Binding a mixed polar and nonpolar site on a DUF4844 protein

A surface that sets charged groups beside exposed hydrophobic side chains poses two chemical problems at once. The charges need partners to repay the water they lose on burial, while the nonpolar groups need a close fit, and a binder must supply both from one backbone. Such a site, on a DUF4844 domain-containing protein from a Bacteroidota bacterium, was the target of a 70-residue minibinder.

Target sequence: MKKLLFFFISLFALHSVAVNKENKLQNNSPENIITGKLESFIKEKKFQPDEVLMYPGINSKPLKTKLTELVNESAKDFMQVAASNPSDESYQIKIKAGLERFNTYYSELSSEDLDRIYHYFEQLIEIVGLKNPGNYLKKWRYG

Starting binder: PRRRRDRDRRGGSAYDYILRILRRQARRIERALRANPGNPEIAAFLQALLRIFRRLYRIVRRILRRARAA

Predicted complex (target, then binder):
């Protein structure tokens, strides 16, 4: 128990390093660069085991395929926003809609799966350089 | 529509909560690694910290499995 407390204290210091790096995101990246990164994101296999983030993966191929489609639909939403009239609010609407797509799979999703979906949405936010993603993603996972 | 599904479905023990926090912090560390690609001292520190968090995660998960088997 005391070792866990020391790790939480160390996490506080690390949190400061992570916050200092948010300003290095490419907020004003040309839409061609954003679209290319989103296309690469769509091509990456999703819901695979990931030891770095302690994610076990999904064994059921039909479930993995369907959840991957839902994540990639959100990437396509972000591509549409980037190509039309990007704004914080336009992206926030897509974040909300994208997370709501998982509602019908609630009973099949583990706590690790919810964290993995959260991780994918954090990646989408980073790709487009979204300064203000709003609070919906955090509320969706953490309350 | 609350957070009920996480509490009710994936365990309500203190260990389940600790595991969720460890995964969240691992994601923060991984983001910080990506944000510091050219600084080997920061990368070495963050990688060492991430290894500690993975080890702690395995320990807590093992404790949880033993508690549920009893």
């Amino acid at each position: 128990m005391k070792k866990l407390l020391f790790f939480f204290i160390s996490l506080f210091a690390l949190h400061s390093v992570a916050v200092n790096k948010e300003n290095k995101l490419q907020n004003n990246s040309p839409e061609n660069i954003i679209t290319g990164k989103l296309e690469s994101f769509i091509k990456e296999k999703k819901f695979q085991p990931d030891e770095v983030l302690m994610y076990p993966g999904i064994n059921s191929k039909p479930l993995k395929t369907k959840l991957t489609e839902l994540v990639n639909e959100s990437a396509k939403d972000f591509m549409q926003v980037a190509a039309s009239n990007p704004s914080d609010e336009s992206y926030q609407i897509k974040i909300k809609a994208g997370l709501e797509r998982f509602n019908t799979y609630y009973s099949e999703l583990s706590s690790e799966d919810l964290d993995r979906i959260y991780h994918y949405f954090e990646q989408l936010i980073e790709i487009v350089g979204l300064k203000n993603p709003g609070n919906y993603l955090k509320k969706w996972r953490y309350g | 529509p609350r957070r009920r599904r996480d509490r009710d479905r994936r365990g309500g023990s203190a260990y389940d909560y600790i595991l969720r926090i460890l995964r969240r912090q691992a994601r923060r560390i991984e983001r910080a690694l990506r944000a510091n690609p050219g600084n080997p001292e920061i990368a070495a520190f963050l990688q060492a910290l991430l290894r500690i968090f993975r080890r702690l995660y395995r320990i807590v998960r093992r404790i949880l499995r033993r508690a549920r088997a009893a």

All structures and effects described here came from computation, and none from experiment.

The starting binder had three helices. The first lay near target Tyr106, Arg141 and Tyr142. The second presented binder Arg23, Arg27, Arg31 and Arg34 to target Glu112, Asp115, Glu122 and Glu126. The second and third also met a target loop containing Val52, Leu53 and Met54. Each mutant was made from the best design so far and compared with it.

The first mutant carried Arg2→Pro, Leu19→Met and Arg54→Gln, and its predicted affinity was higher. In the binder's third helix, Arg54 had rested against target Val52 and Met54. In a shifted pose, glutamine kept the Met54 contact and formed a hydrogen bond to the Val52 backbone, a natural partner for an amide. Binder Pro2 grazed target Tyr106, and position 19 stayed out of contact. The new bond may have helped, but was not tested alone. All three substitutions were carried forward.

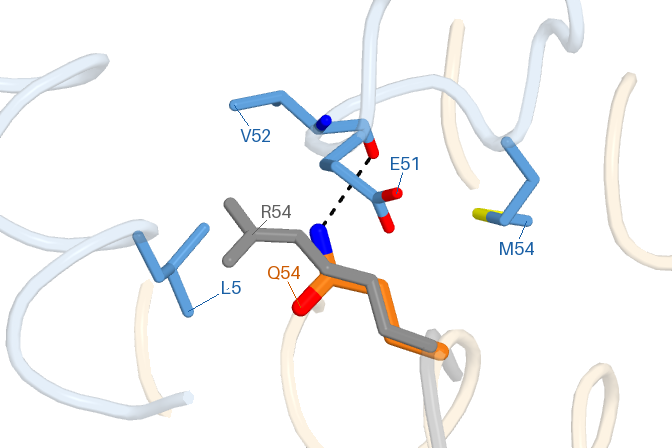
Arg54→Gln near target Glu51, Val52 and Met54, with the old side chain gray, the new one orange and target residues blue. These views use one predicted model apiece and draw its polar contacts as dashes; the text follows the consensus of the predictions, so the two can differ.

Arg5→Glu, Arg20→Ser and Pro40→Arg lowered predicted affinity. Binder Arg20 had lain against target Arg141 despite their like charges, whereas the short serine only skimmed that region. Position 5 remained marginal and position 40 made no lasting contact, so lost packing at position 20 was a plausible cause.

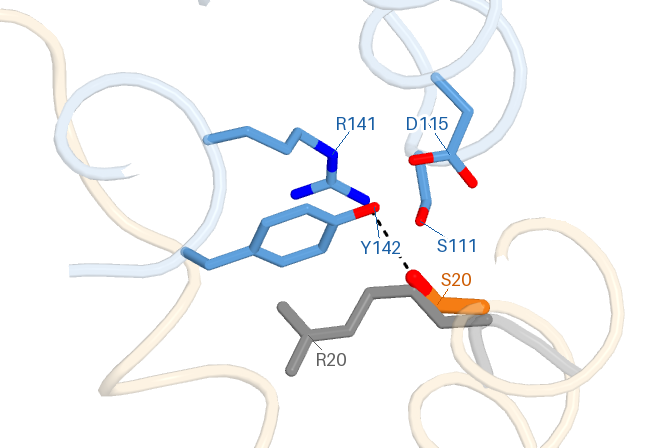
Arg20→Ser among target Ser111, Asp115, Arg141 and Tyr142.

With Pro1→Lys and Arg55→Lys, predicted affinity was essentially unchanged. Neither binder position engaged the target before or after, and the substitutions were not kept.

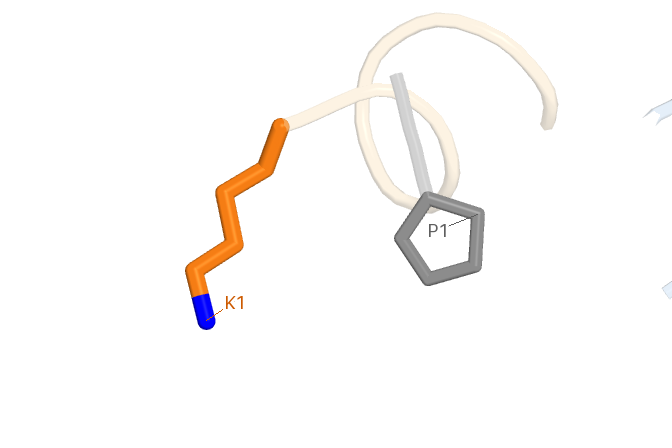
Pro1→Lys, with no target residue close enough to draw.

The combination of Arg5→Ser, Arg34→Met and Gln47→Tyr gave much lower predicted affinity. None of the new side chains held a contact. The clearest loss was the salt bridge from binder Arg34 to target Glu126, which neutral methionine could not form, suggesting that charge mattered at this end of the second helix.

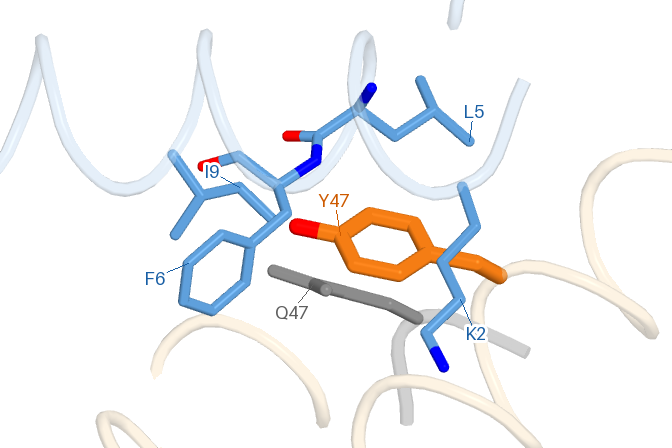
Gln47→Tyr with target Lys2, Leu5, Phe6 and Ile9.

Next came Arg9→Lys, Gln47→Gly and Gln54→Leu, for which predicted affinity was far lower. No reliable bound arrangement emerged, so the new contacts were unknown. Leucine lacked the amide with which binder Gln54 had bonded to the target Val52 backbone, and glycine may have loosened the third helix.

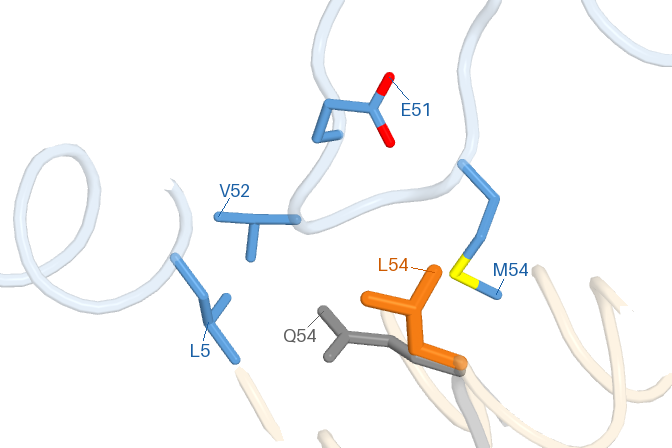
Gln54→Leu beside target Glu51, Val52 and Met54.

Arg3→Lys, Arg31→Gln and Arg34→Val sharply lowered predicted affinity, and the binder could not be placed with confidence. Binder Arg3 had hydrogen-bonded to the backbone of target Trp140 and Arg141, while binder Arg31 and Arg34 had paired with target Glu122 and Glu126. Removing positive charge from successive helical turns probably left those acids poorly matched.

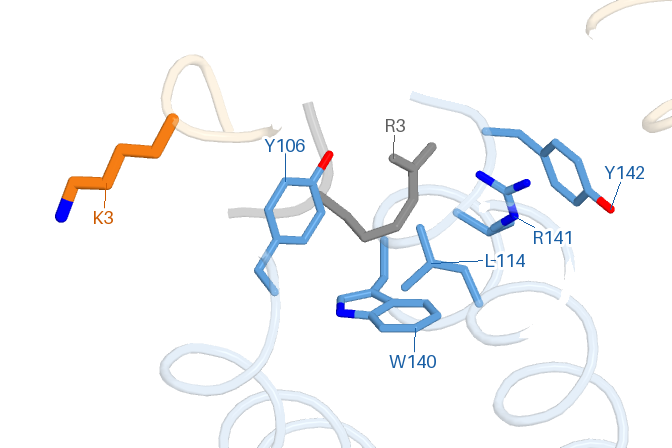
Arg3→Lys near target Tyr106, Trp140, Arg141 and Tyr142.

For the mutant with Arg9→Lys, Leu22→Pro and Arg24→Asn, predicted affinity was much lower. Binder Lys9 and Asn24 gained hydrogen bonds to the target's Ser107 backbone and Tyr142, respectively. However, binder Arg27 lost its salt bridge to target Asp115, and binder Ala26 left target Met54. Proline, which has no backbone NH to continue a helix, may have distorted the segment carrying both.

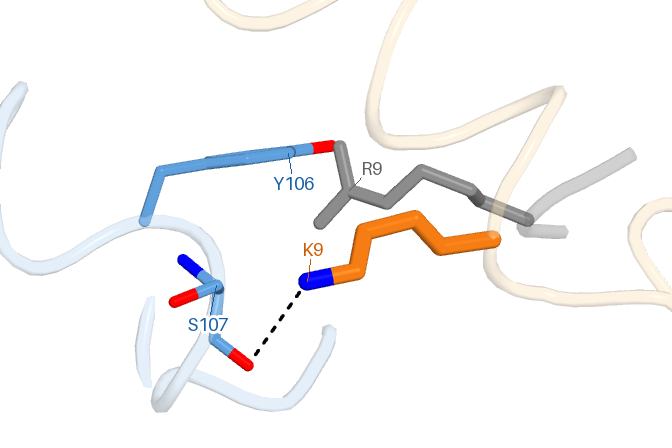
Arg9→Lys next to target Tyr106 and Ser107.

Introducing Arg24→Tyr, Ala26→Val and Tyr57→Leu brought a large fall in predicted affinity. Binder Ala26 and Tyr57 had both touched target Met54, and binder Arg24 had leaned on target Tyr142. Branched side chains may have fitted poorly around the methionine, but without a trustworthy pose this remained conjecture.

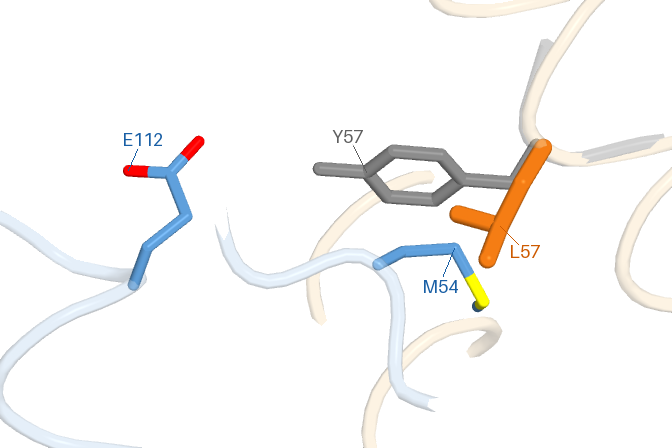
Tyr57→Leu with target Met54 and Glu112.

Arg4→Lys, Arg20→His and Arg24→Asp left predicted affinity far lower. Binder Lys4 still met target Tyr106, and new hydrogen bonds joined binder His20 to target Asp115 and Arg141, and binder Asp24 to target Tyr142. Yet binder Arg27 lost its salt bridge to target Asp115 and its packing against target Leu53. The added bonds apparently could not repay that disturbance, which showed why unchanged residues also needed watching.

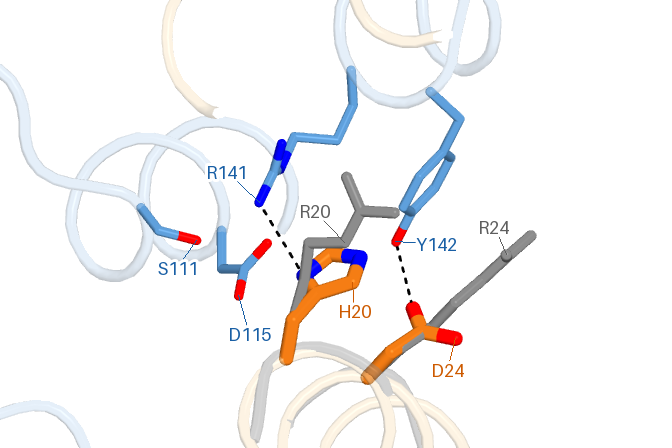
Arg20→His and Arg24→Asp facing target Ser111, Asp115, Arg141 and Tyr142.

When Arg5→Gln, Arg31→Gln and Tyr57→Ile were combined, predicted affinity dropped steeply. The mutant had no dependable pose. It had given up both the charge that paired binder position 31 with target Glu122 and the tyrosine that lay on target Met54, and either loss could have been responsible.

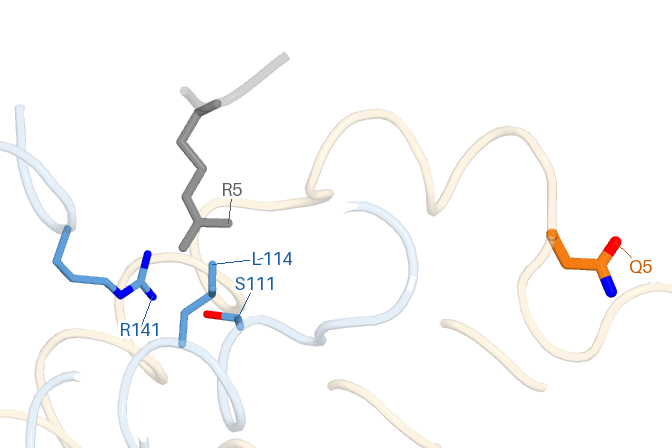
Arg5→Gln near target Ser111, Leu114 and Arg141.

A mutant bearing Arg3→Thr, Arg27→Leu and Tyr57→Met had much lower predicted affinity and sat differently on the target. Binder Arg27 had done two jobs, packing against target Leu53 and His119 while forming salt bridges to Asp115 and Glu122 and a hydrogen bond to Tyr142. Leucine kept only that packing. Binder Met57 still reached target Met54, but Thr3 lost contact, so position 27 was a likely cause without being an isolated one.

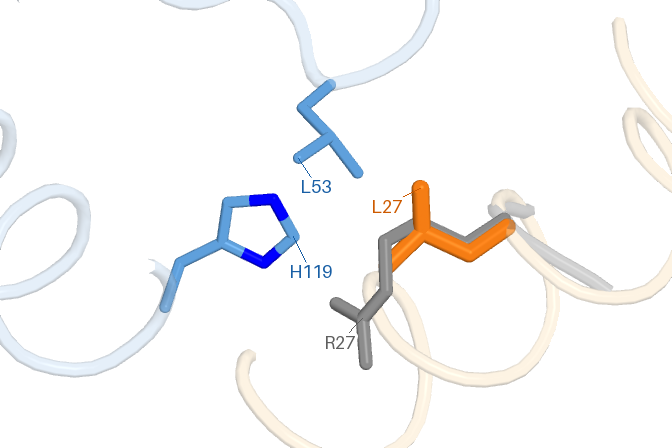
Arg27→Leu beside target Leu53 and His119.

After Arg5→Lys, Arg27→Glu and Arg34→Lys, predicted affinity was far lower, with no credible complex modelled. The lysines preserved charge, whereas glutamate reversed it at the binder position facing target Asp115 and Glu122. Repulsion among carboxylates was the simplest inference.

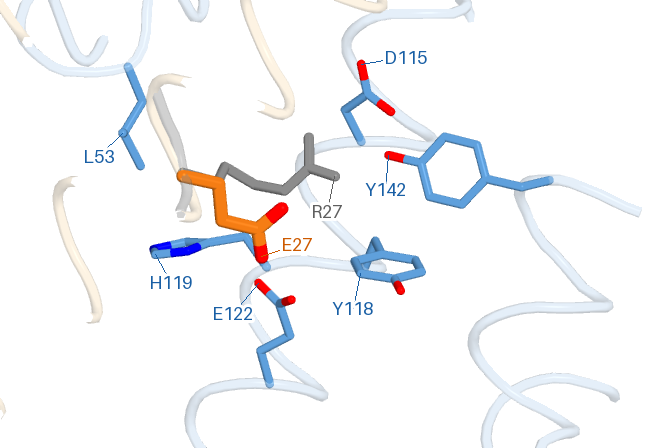
Arg27→Glu among target Leu53, Asp115, His119, Glu122 and Tyr142.

The pair Arg4→Lys and Leu22→Phe gave lower predicted affinity. Binder position 4 lost its backbone hydrogen bond to target Tyr106, and phenylalanine, like leucine, only brushed target Met54. The pose moved, costing the packing of binder Ala26 against target Met54 and of binder Arg27 against target Asp115. These small losses may have added up.

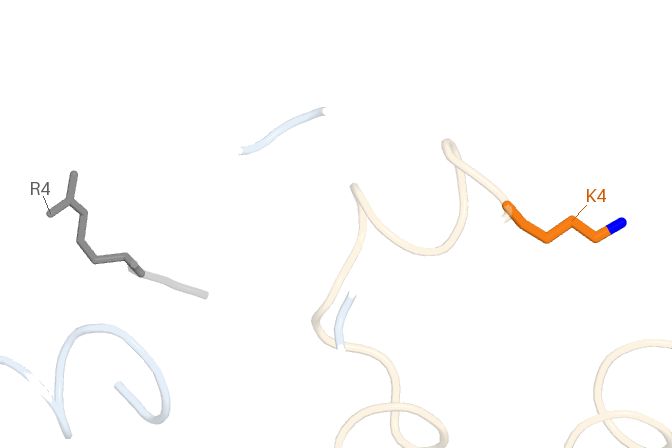
Arg4→Lys, with no target residue within drawing distance.

With Ala26→Met and Glu30→Leu, predicted affinity was higher. Both positions lay on the binder's second helix, facing the target's hydrophobic loop. Alanine had reached only target Met54, but the longer, flexible methionine covered Leu53 too. Leucine kept the glutamate's contact with target Leu53 while removing a charge from that nonpolar neighbourhood. Elsewhere, binder Arg20 gained a hydrogen bond to the target Arg141 backbone, and binder Arg58 settled against target Met54. Better hydrophobic matching probably contributed, though neither substitution was tested alone. This mutant became the best design so far.

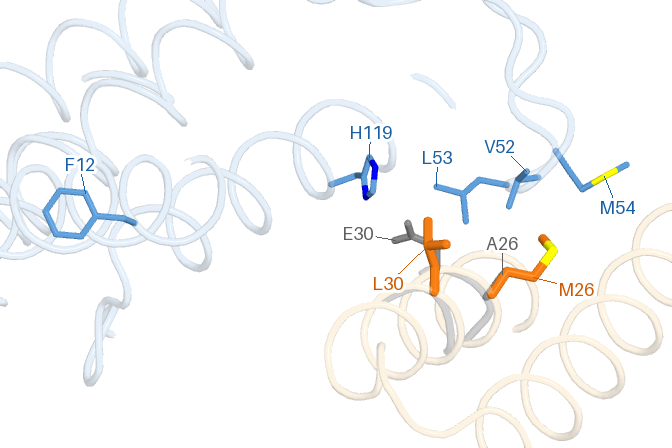
Ala26→Met and Glu30→Leu with target Val52, Leu53, Met54 and His119.

On that background, Arg3→Gln, Arg5→Phe and Arg23→Met lowered predicted affinity. Binder positions 3 and 5 had no lasting contacts to lose by then. Binder Arg23, however, had bridged target Glu112 and Asp115 and hydrogen-bonded to Ser111. Methionine offered only packing against target Leu53 and Asp115, which seemed a poor exchange in so acidic a region.

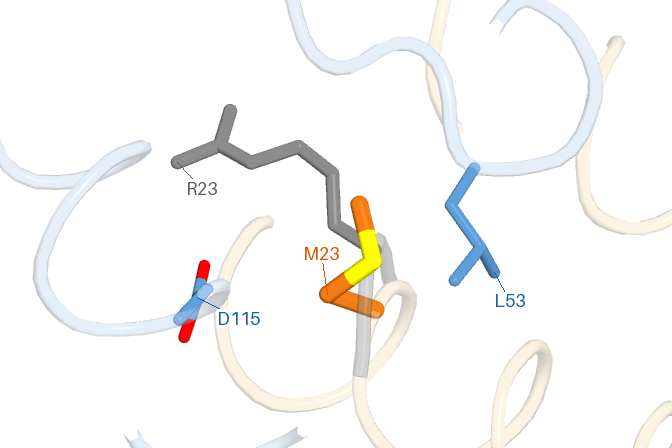
Arg23→Met near target Leu53 and Asp115.

Met26→Leu together with Gln54→Ile made predicted affinity much lower and left the pose uncertain. Leucine may not have spanned target Leu53 and Met54 as methionine had, and isoleucine's side chain could not bond to the target Val52 backbone. Both mutants with an aliphatic residue at binder position 54 had thus fared badly, although each carried other changes.

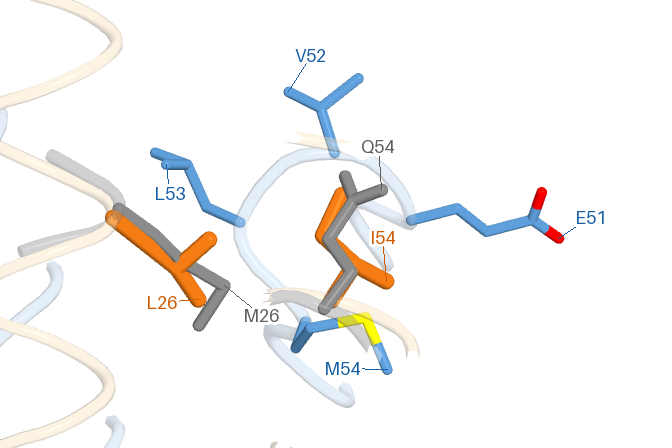
Met26→Leu and Gln54→Ile along target Glu51, Val52, Leu53 and Met54.

Arg4→Pro and Asp8→Asn left predicted affinity about the same and were not adopted. Binder position 4 traded packing on target Tyr106 for a backbone hydrogen bond, while position 8 lost its salt bridge to target Arg141. Either that bridge contributed little or the changes offset each other.

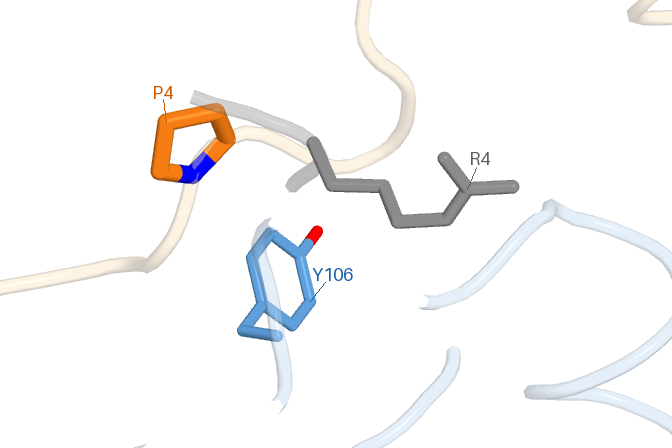
Arg4→Pro next to target Tyr106.

For Arg27→Phe with Leu50→Ile, predicted affinity was far lower. Like leucine earlier, phenylalanine lay against target Leu53 and His119 but made none of arginine's polar bonds. Binder Arg34 also lost target Glu126. Binder Ile50 gained packing on target Val52, and binder Arg24 and Arg31 formed new bridges to target Glu122 and Glu126, but these apparently could not replace the network around position 27.

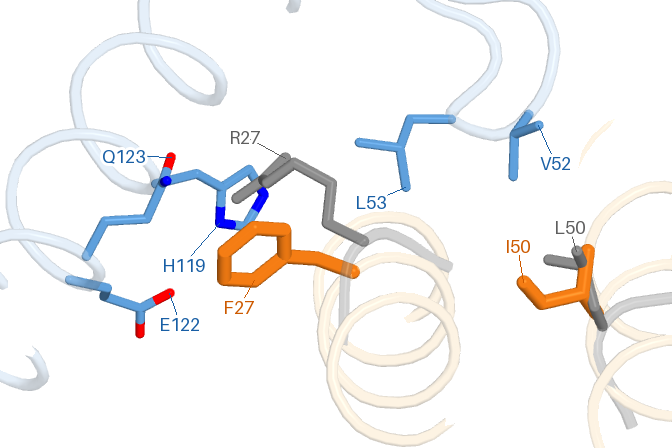
Arg27→Phe and Leu50→Ile with target Val52, Leu53, His119 and Glu122.

The substitutions Pro2→Lys, Arg24→Gly and Arg61→Gln made no appreciable difference to predicted affinity and were not retained. They removed contacts with target Tyr106 and Tyr142 and a glancing one with target Met54. Binder Arg24 therefore seemed dispensable, suggesting that earlier mutants at this position had suffered from the particular replacement or from accompanying substitutions.

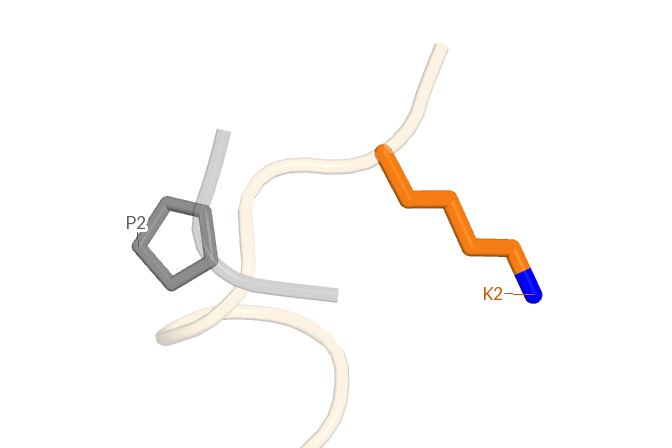
Pro2→Lys, with no target residue near enough to show.

The best design overall was the one that added Ala26→Met and Glu30→Leu to Arg2→Pro, Leu19→Met and Arg54→Gln. Its predicted affinity was much higher than that of the starting binder, and its interface was modelled with confidence.

Final binder: PPRRRDRDRRGGSAYDYIMRILRRQMRRILRALRANPGNPEIAAFLQALLRIFQRLYRIVRRILRRARAA

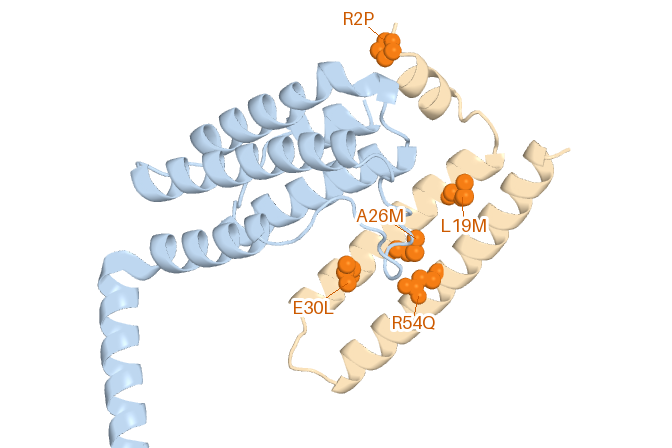
The final complex, with the target pale blue, the binder pale orange and side chains that differ from the start as orange spheres.

The predictions favored a row of arginines on the binder's second helix, at positions 23, 27, 31 and 34, opposite target Glu112, Asp115, Glu122 and Glu126. The case was strongest for Arg27, which combined packing with salt bridges, since every mutant that replaced it fared much worse. Against the target's Leu53 and Met54, they favored nonpolar binder residues, a flexible methionine at 26 and a leucine at 30, supported by Tyr57. At binder position 54 they favored glutamine, which could both pack and bond to the loop's backbone.

The binder's first few residues and its Arg24 appeared more tolerant. Because substitutions always came in groups, these assignments remained inferences. Within that limit, the predictions argued against neutralizing or reversing the arginine row, placing proline inside the second helix, putting an aliphatic side chain at position 54, and gaining peripheral hydrogen bonds at the expense of the bridge from binder Arg27 to target Asp115.